Student: Which surface of the target, a Toprim domain-containing protein, does this nanobody binder cover?

Target sequence: MRRNLLITETTMKGKGSQKQARLERLKNEIVDYVATTPGASAADIVAFLSNERKMRNHGLTTRKVGLFIPRYLSEMINFRLDSSTGKRIYHLAS

Starting binder: EVQLVESGGGVVQPGGSLRLSCVASRIIVSKRHMAWYRQTPGNQRDWLATITNRDRIAYADSVKGRFTVSRDNAKNTVYLQMNSLRPEDTALYYCRDIIKSYWGQGTLVTVSS

Folding the sequences together gives this model.
């Protein structure tokens, strides 16, 4: 019984830790790209990160990026609208 | 607590060079996305250069070719080498941990004849 409780708690913590680790990894990868590519669109971010072998399994889409950035990165990344395309163009916030 | 301390600012003639240092405590700079900014009175901070935790580097057009960002991991320090300085480079210079949004207090660079 003690052994089963420990395994259960470790498994639940492991799943939470995997989710948190995936979240922090995605934050770091998006900032890495935006910090070195001013004026990137969500499509540019997806294209770059999808070509990273370590990132292929995240299932990244332009919609996911467009929701992720304001939710988790709003203090680090801002955007303006491109006058010619109407798309969000991301840059580091000041 | 985390501290970023900039140093190396001073007064220099146009065409001169300075090397700024940003020494970090309680973070490991090689594991962070680090950037340099500068600020003139009445204006927002302007981004100048980034060095990422994967050693990717980018520069603002205004400083490309004149400024070089680098890192010394043993000293936990980020550098900004500034060459061919112009009066327009006169500003307060800051380093930043981008993701955590930690800022230093700044180091003043004055370029005047």
């Amino acid at each position: 019984m003690r052994r089963n409780l420990l395994i259960t708690e470790t498994t639940m913590k492991g799943k939470g830790s995997q989710k948190q680790a995936r979240l922090e990894r995605l934050k770091n990868e998006i900032v890495d790209y935006v910090a070195t590519t001013p004026g990137a669109s969500a499509a540019d971010i997806v294209a770059f990160l999808s070509n990273e072998r370590k990132m292929r399994n995240h299932g990244l889409t332009t919609r996911k990026v467009g929701l992720f950035i304001p939710r988790y990165l709003s203090e680090m990344i801002n955007f303006r609208l491109d006058s010619s395309t109407g798309k969000r163009i991301y840059h580091l916030a000041s | 607590e985390v501290q970023l301390v900039e140093s190396g600012g001073g007064v220099v003639q146009p065409g001169g060079s300075l090397r700024l240092s940003c020494v970090a405590s309680r973070i490991i700079v090689s594991k962070r996305h680090m950037a340099w900014y500068r600020q003139t009175p009445g204006n927002q901070r302007d981004w100048l250069a980034t060095i990422t935790n994967r050693d990717r580097i980018a520069y603002a057009d205004s400083v490309k070719g004149r400024f070089t960002v680098s890192r010394d991991n043993a000293k936990n320090t980020v550098y900004l080498q500034m060459n061919s300085l112009r009066p327009e480079d006169t500003a307060l210079y800051y380093c930043r941990d981008i993701i955590k949004s930690y800022w230093g207090q700044g180091t003043l660079v004055t370029v005047s004849s």

Tutor: It covers the face of a helix bearing the target's N28, V31, D32, A35 and T36, then P38 in the following loop, and L92 to S94 at the chain's end. Numbering runs sequentially along each chain, with no antibody scheme. Every structure and outcome here is computed rather than measured. Each variant is compared with the parent sequence, meaning the best design so far.

Student: What is the predicted verdict on R56G, in the binder's CDR2?

Tutor: Strongly detrimental. R56 forms a salt bridge with the target's D32, hydrogen-bonds to that residue's backbone, and both bonds to and rests against T36. Glycine has no side chain to do this work, and no reliable complex emerges.

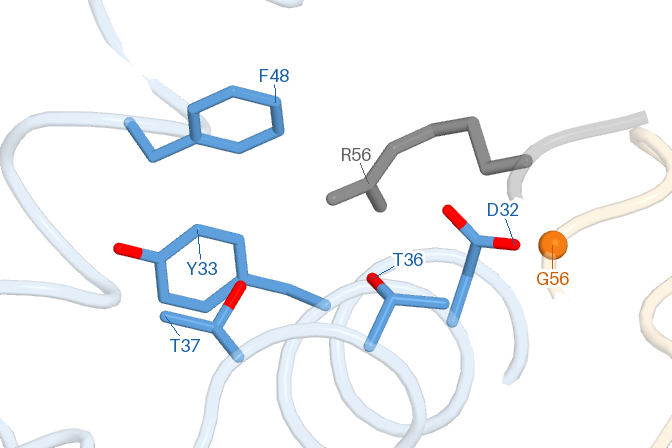
R56G beside the target's D32 and T36, with the old side chain gray, the new residue orange and the target's residues blue. Dashes in these pictures mark polar contacts in a single prediction; a bond that most other predictions lack is treated as absent in the text.

Student: Suppose I claim that R56N and the parent sequence are predicted to bind about equally. True or false?

Tutor: False; the variant fares far worse, and its placement is uncertain. Asparagine can form hydrogen bonds, but it is short and neutral, so it probably cannot replace arginine's link to the target's D32.

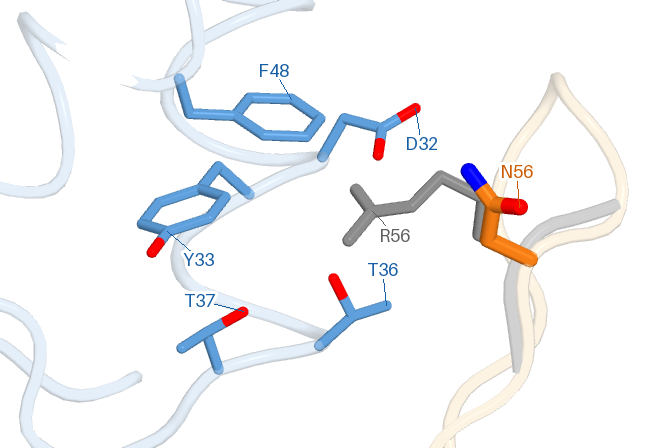
R56N laid onto the parent's pose, near the target's D32 and T36.

Student: Does T52H, also in CDR2, improve predicted binding?

Tutor: No, it is a large regression. The binder's T52 sits against the target's D32. The histidine variant has no dependable pose to inspect, but a ring may be too bulky so close to the helix.

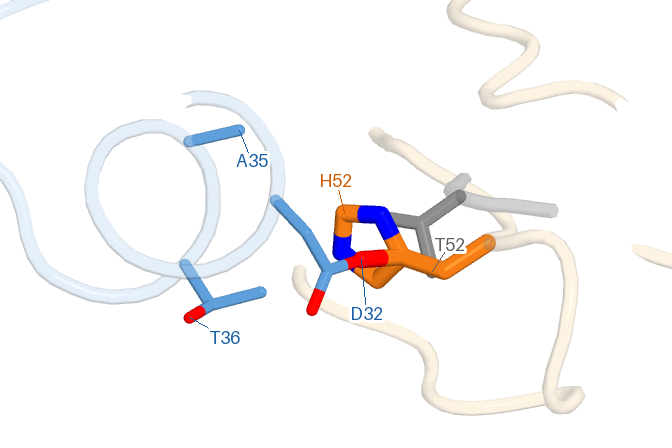
T52H with the target's D32, A35 and T36.

Student: Does A58T strengthen binding in the prediction?

Tutor: No, it gets much weaker. The methyl group of A58, in CDR2, touches the target's T36. Threonine adds a branch and a hydroxyl, and the binder no longer docks convincingly, which suggests there is little spare room.

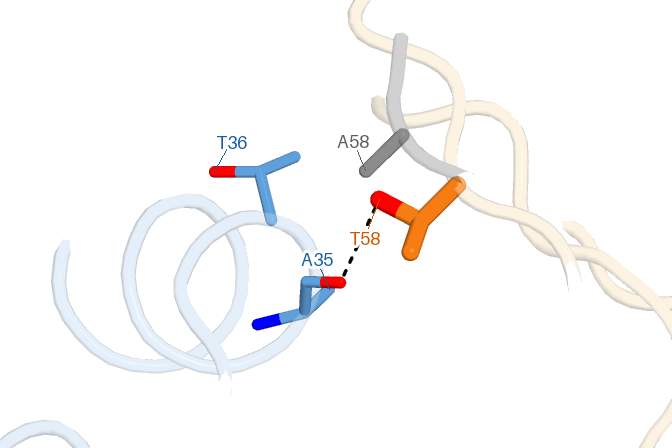
A58T next to the target's A35 and T36.

Student: And the predicted verdict on I99M, in CDR3?

Tutor: Beneficial. Isoleucine lies against the target's N28 and V31, and the longer, more flexible methionine keeps both while reaching K27. Elsewhere, the binder's H33 gains a hydrogen bond to the N28 side chain, and its R56 meets the target's F48. The gain may come from a snugger fit along the helix. I99M joins the parent sequence.

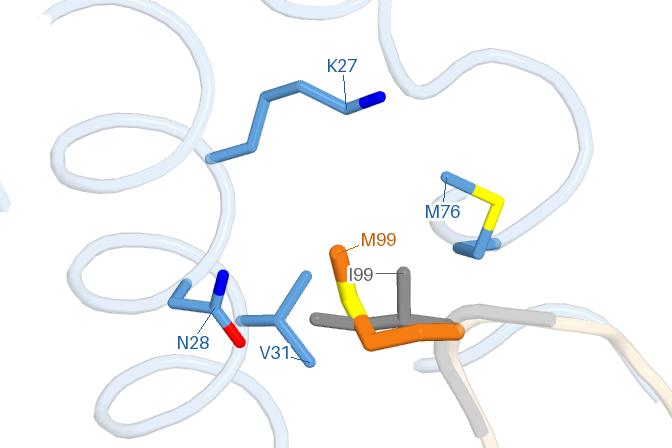
I99M with the target's K27, N28, V31 and M76.

Student: True or false: A58L is expected to bind about as well as this new parent sequence?

Tutor: False; it is far worse, with no trustworthy pose. Leucine offers a purely hydrophobic replacement for alanine's contact with the target's T36. Since it fares as poorly as threonine, size is a likelier problem than polarity.

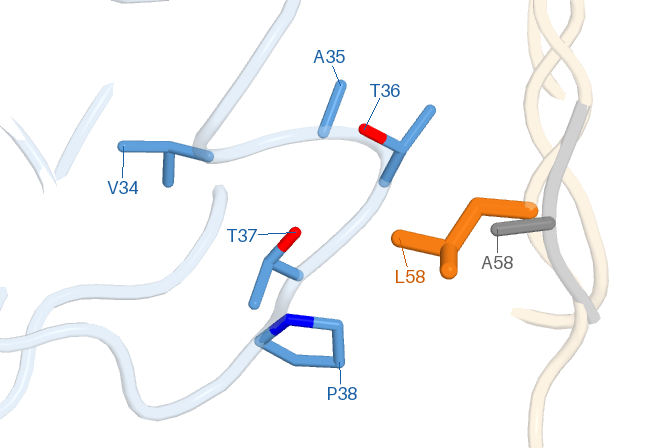
A58L laid onto the parent's pose, by the target's A35, T36 and P38.

Student: Is I98R, in CDR3, a predicted improvement?

Tutor: No, a large regression. I98 nestles against the target's V31 and L92, both hydrophobic. Arginine would bring a charge into that greasy patch, a plausible reason why the complex loses any clear arrangement.

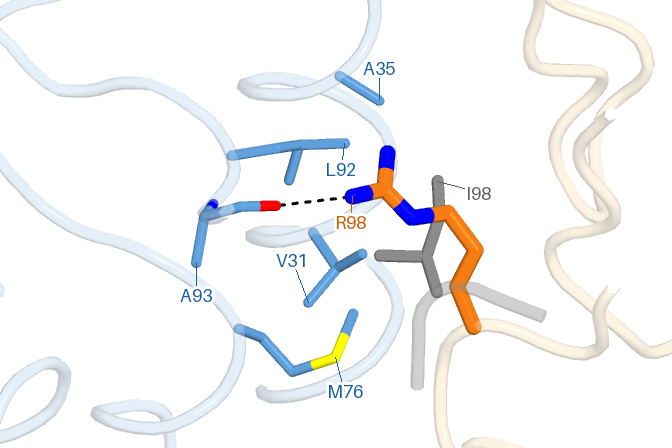
I98R among the target's V31, M76 and L92.

Student: Does T52Y strengthen the modelled binding?

Tutor: No, it becomes much weaker. In the present parent sequence, T52 hydrogen-bonds to the target's D32 as well as touching it. Tyrosine has a hydroxyl too, but at the far end of a large ring that presumably does not fit. Its pose is unresolved.

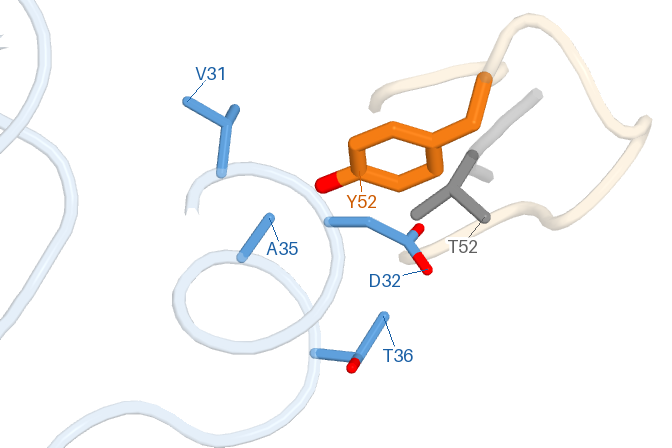
T52Y near the target's V31, D32, A35 and T36.

Student: What verdict does the prediction give R56M?

Tutor: Strongly detrimental, with no settled pose. Methionine could mimic the arginine stem, which lies along the target's T36 and F48, but not the salt bridge to D32 or the hydrogen bond to T36. Length alone seems insufficient.

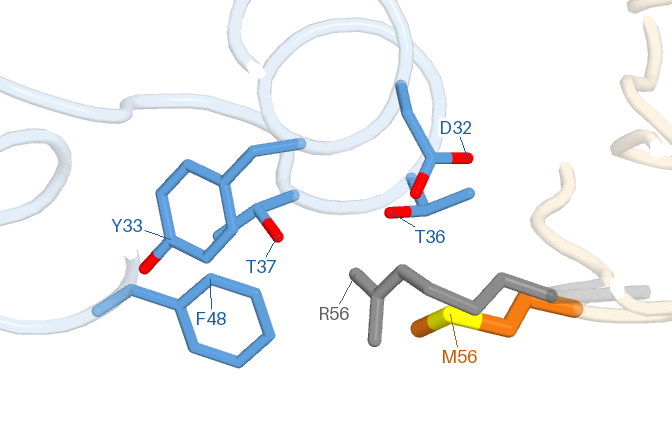
R56M with the target's D32, T36 and F48.

Student: My next claim is that T52I leaves predicted binding about equal. True or false?

Tutor: False; it is far worse, and the docking is unreliable. Isoleucine branches like threonine, but it is larger and has no hydroxyl for the target's D32. Either difference could be responsible.

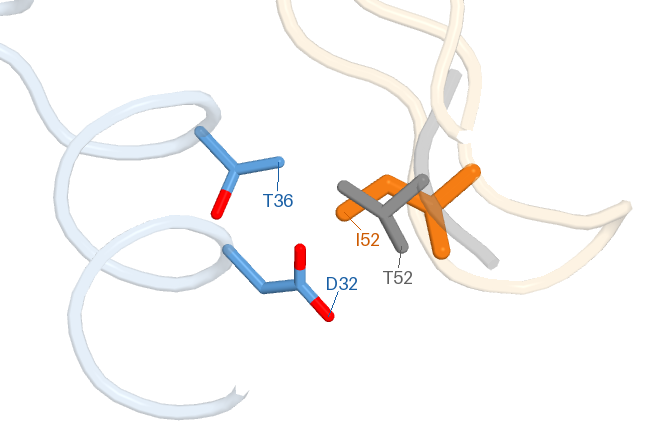
T52I beside the target's D32 and T36.

Student: Does R56H represent an improvement in predicted binding?

Tutor: No, a regression. Histidine touches the target's D32 and hydrogen-bonds to it, but the salt bridge and the contacts with T36 and F48 go. The binder's T50 also loses its bond to the backbone of the target's A35, while the binder's W47 picks up L92. Histidine appears to do only part of arginine's job.

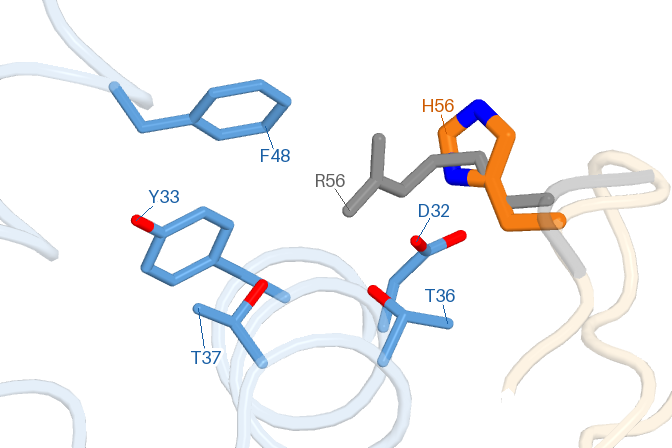
R56H with the target's D32, T36 and F48.

Student: Does R56G strengthen predicted binding now that the parent sequence carries M99?

Tutor: No, binding gets weaker, though this time a pose does emerge. Glycine only grazes the target's T36, giving up D32 and F48. The binder's Q44 gains a hydrogen bond to the target's S94, and the binder's W103 leans on that same serine, but these apparently do not compensate.

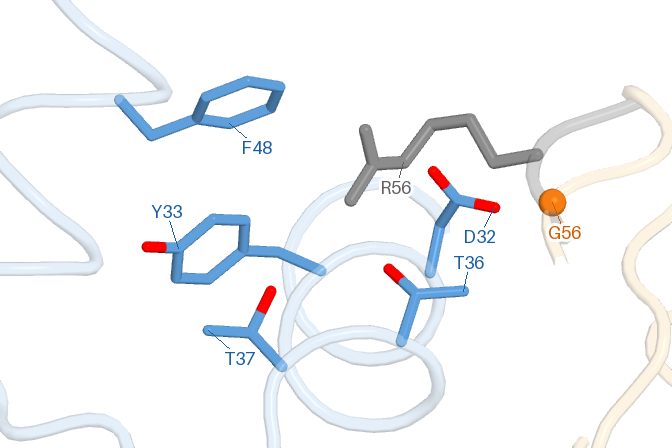
R56G in the M99 background, near the target's D32, T36 and F48.

Student: What is the predicted verdict on R54S, in CDR2?

Tutor: Beneficial. In the parent sequence, R54 forms a salt bridge with the target's E29. Serine trades it for hydrogen bonds to the target's D32 and R53, and the binder's N53 gains one to the target's N28. Dropping a long, positive side chain may let the loop settle, even though the binder's R56 now lies near the like charge of the target's R53. R54S is carried forward.

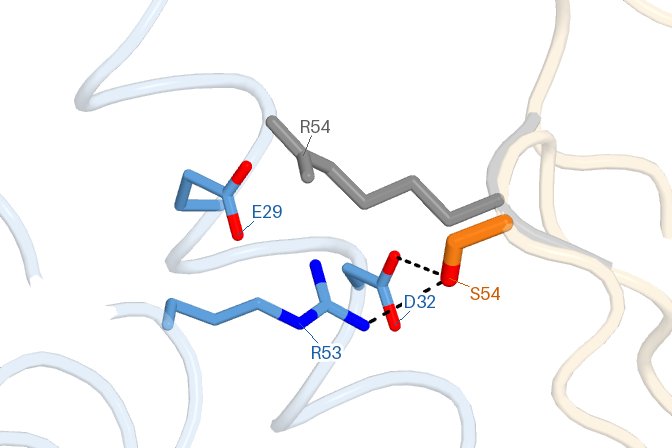
R54S with the target's E29, D32 and R53.

Student: True or false: K100G, in CDR3, is predicted to bind about as well as the parent sequence?

Tutor: False; the variant binds better in the prediction. Neither lysine nor glycine touches the target consistently, so direct contacts do not explain it. However, the binder's I98 now reaches the target's M76, and its framework Y37 bonds to the backbone of the target's A93 and rests against S94. Glycine's flexibility may help CDR3 adjust. K100G stays in the parent sequence.

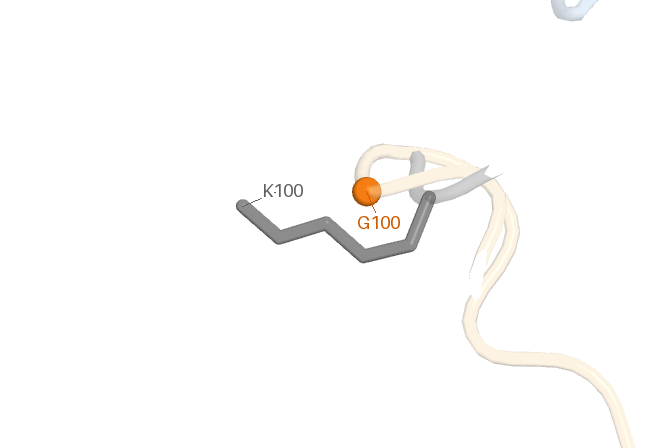
K100G, with no target residue close enough to be drawn.

Student: Does T52V improve the computed binding?

Tutor: No, it is a regression. Valine is nearly threonine's shape and touches the target's D32 and T36, but it cannot hydrogen-bond to D32. The binder's H33 and N53 each lose a bond to the target's N28, and the binder's T50 parts from T36. This suggests that the hydroxyl matters, while the steeper losses with larger residues point to a size limit too.

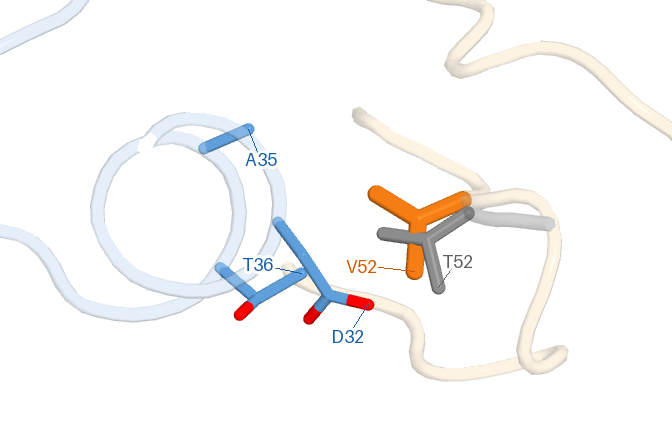
T52V with the target's D32, A35 and T36.

Student: Is R56Q expected to strengthen binding?

Tutor: No, it weakens it greatly, leaving no credible pose. Glutamine removes the like-charge pairing with the target's R53, but also the salt bridge to D32. Arginine's combination of charge, reach and hydrogen bonding seems to outweigh any repulsion.

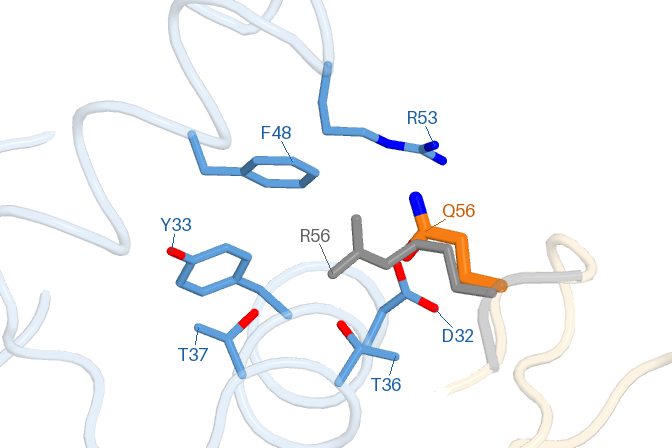
R56Q near the target's D32, T36, F48 and R53.

Student: What is the predicted verdict on S54W?

Tutor: Neutral. Tryptophan exchanges serine's hydrogen bonds to the target's D32 and R53 for broad contact with N28, E29, D32 and R53. The binder's N53 loses its bond to N28, and the binder's T50 its contact with the target's T36. Gains and losses seem to cancel, and the parent sequence keeps serine.

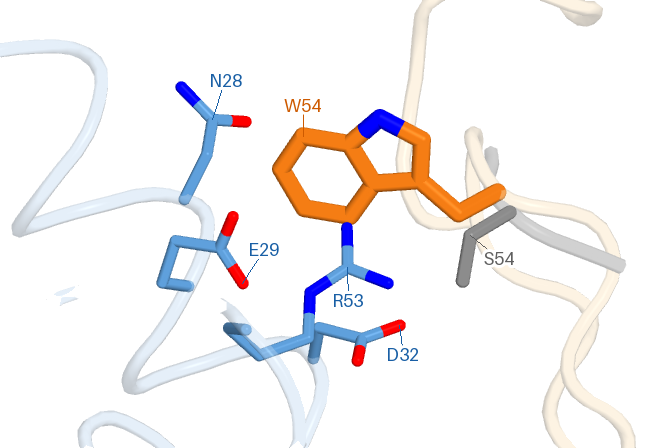
S54W against the target's N28, E29, D32 and R53.

Student: Which design is best overall, and what does this target want from a binder?

Tutor: The best carries I99M, R54S and K100G. It is predicted to bind far better than the starting design, with a confidently modelled interface.

Final binder: EVQLVESGGGVVQPGGSLRLSCVASRIIVSKRHMAWYRQTPGNQRDWLATITNSDRIAYADSVKGRFTVSRDNAKNTVYLQMNSLRPEDTALYYCRDIMGSYWGQGTLVTVSS

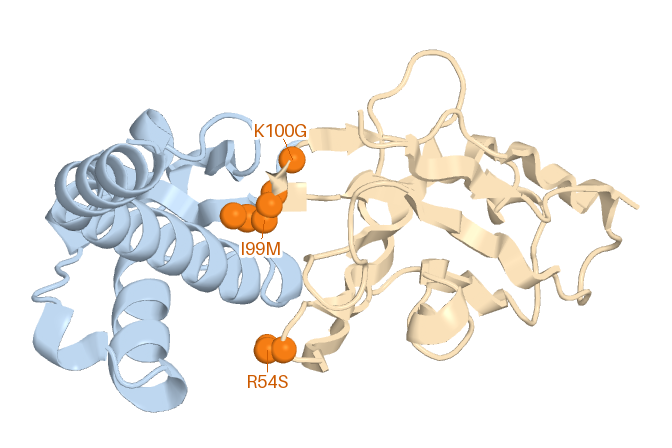
The whole final complex, with the target pale blue, the binder pale orange and the side chains that differ from the start as orange spheres.

Tutor: The predictions favor a CDR2 closely matched to the target's D32 and T36: arginine at binder position 56 for the salt bridge, threonine at 52 for a compact hydroxyl, and alanine at 58 where space looks tight. Position 54 is more tolerant, with serine preferred to arginine and tryptophan about equal to serine.

In CDR3, they favor hydrophobic isoleucine at 98 against the target's V31, M76 and L92, methionine at 99 along K27, N28 and V31, and glycine at 100. The binder's H33, Y37, W47, T50, N53 and R96 supply further contacts, though no variant tests them. The predictions argue against replacing R56, enlarging 52 or 58, removing the hydroxyl at 52, or putting arginine's charge at 98.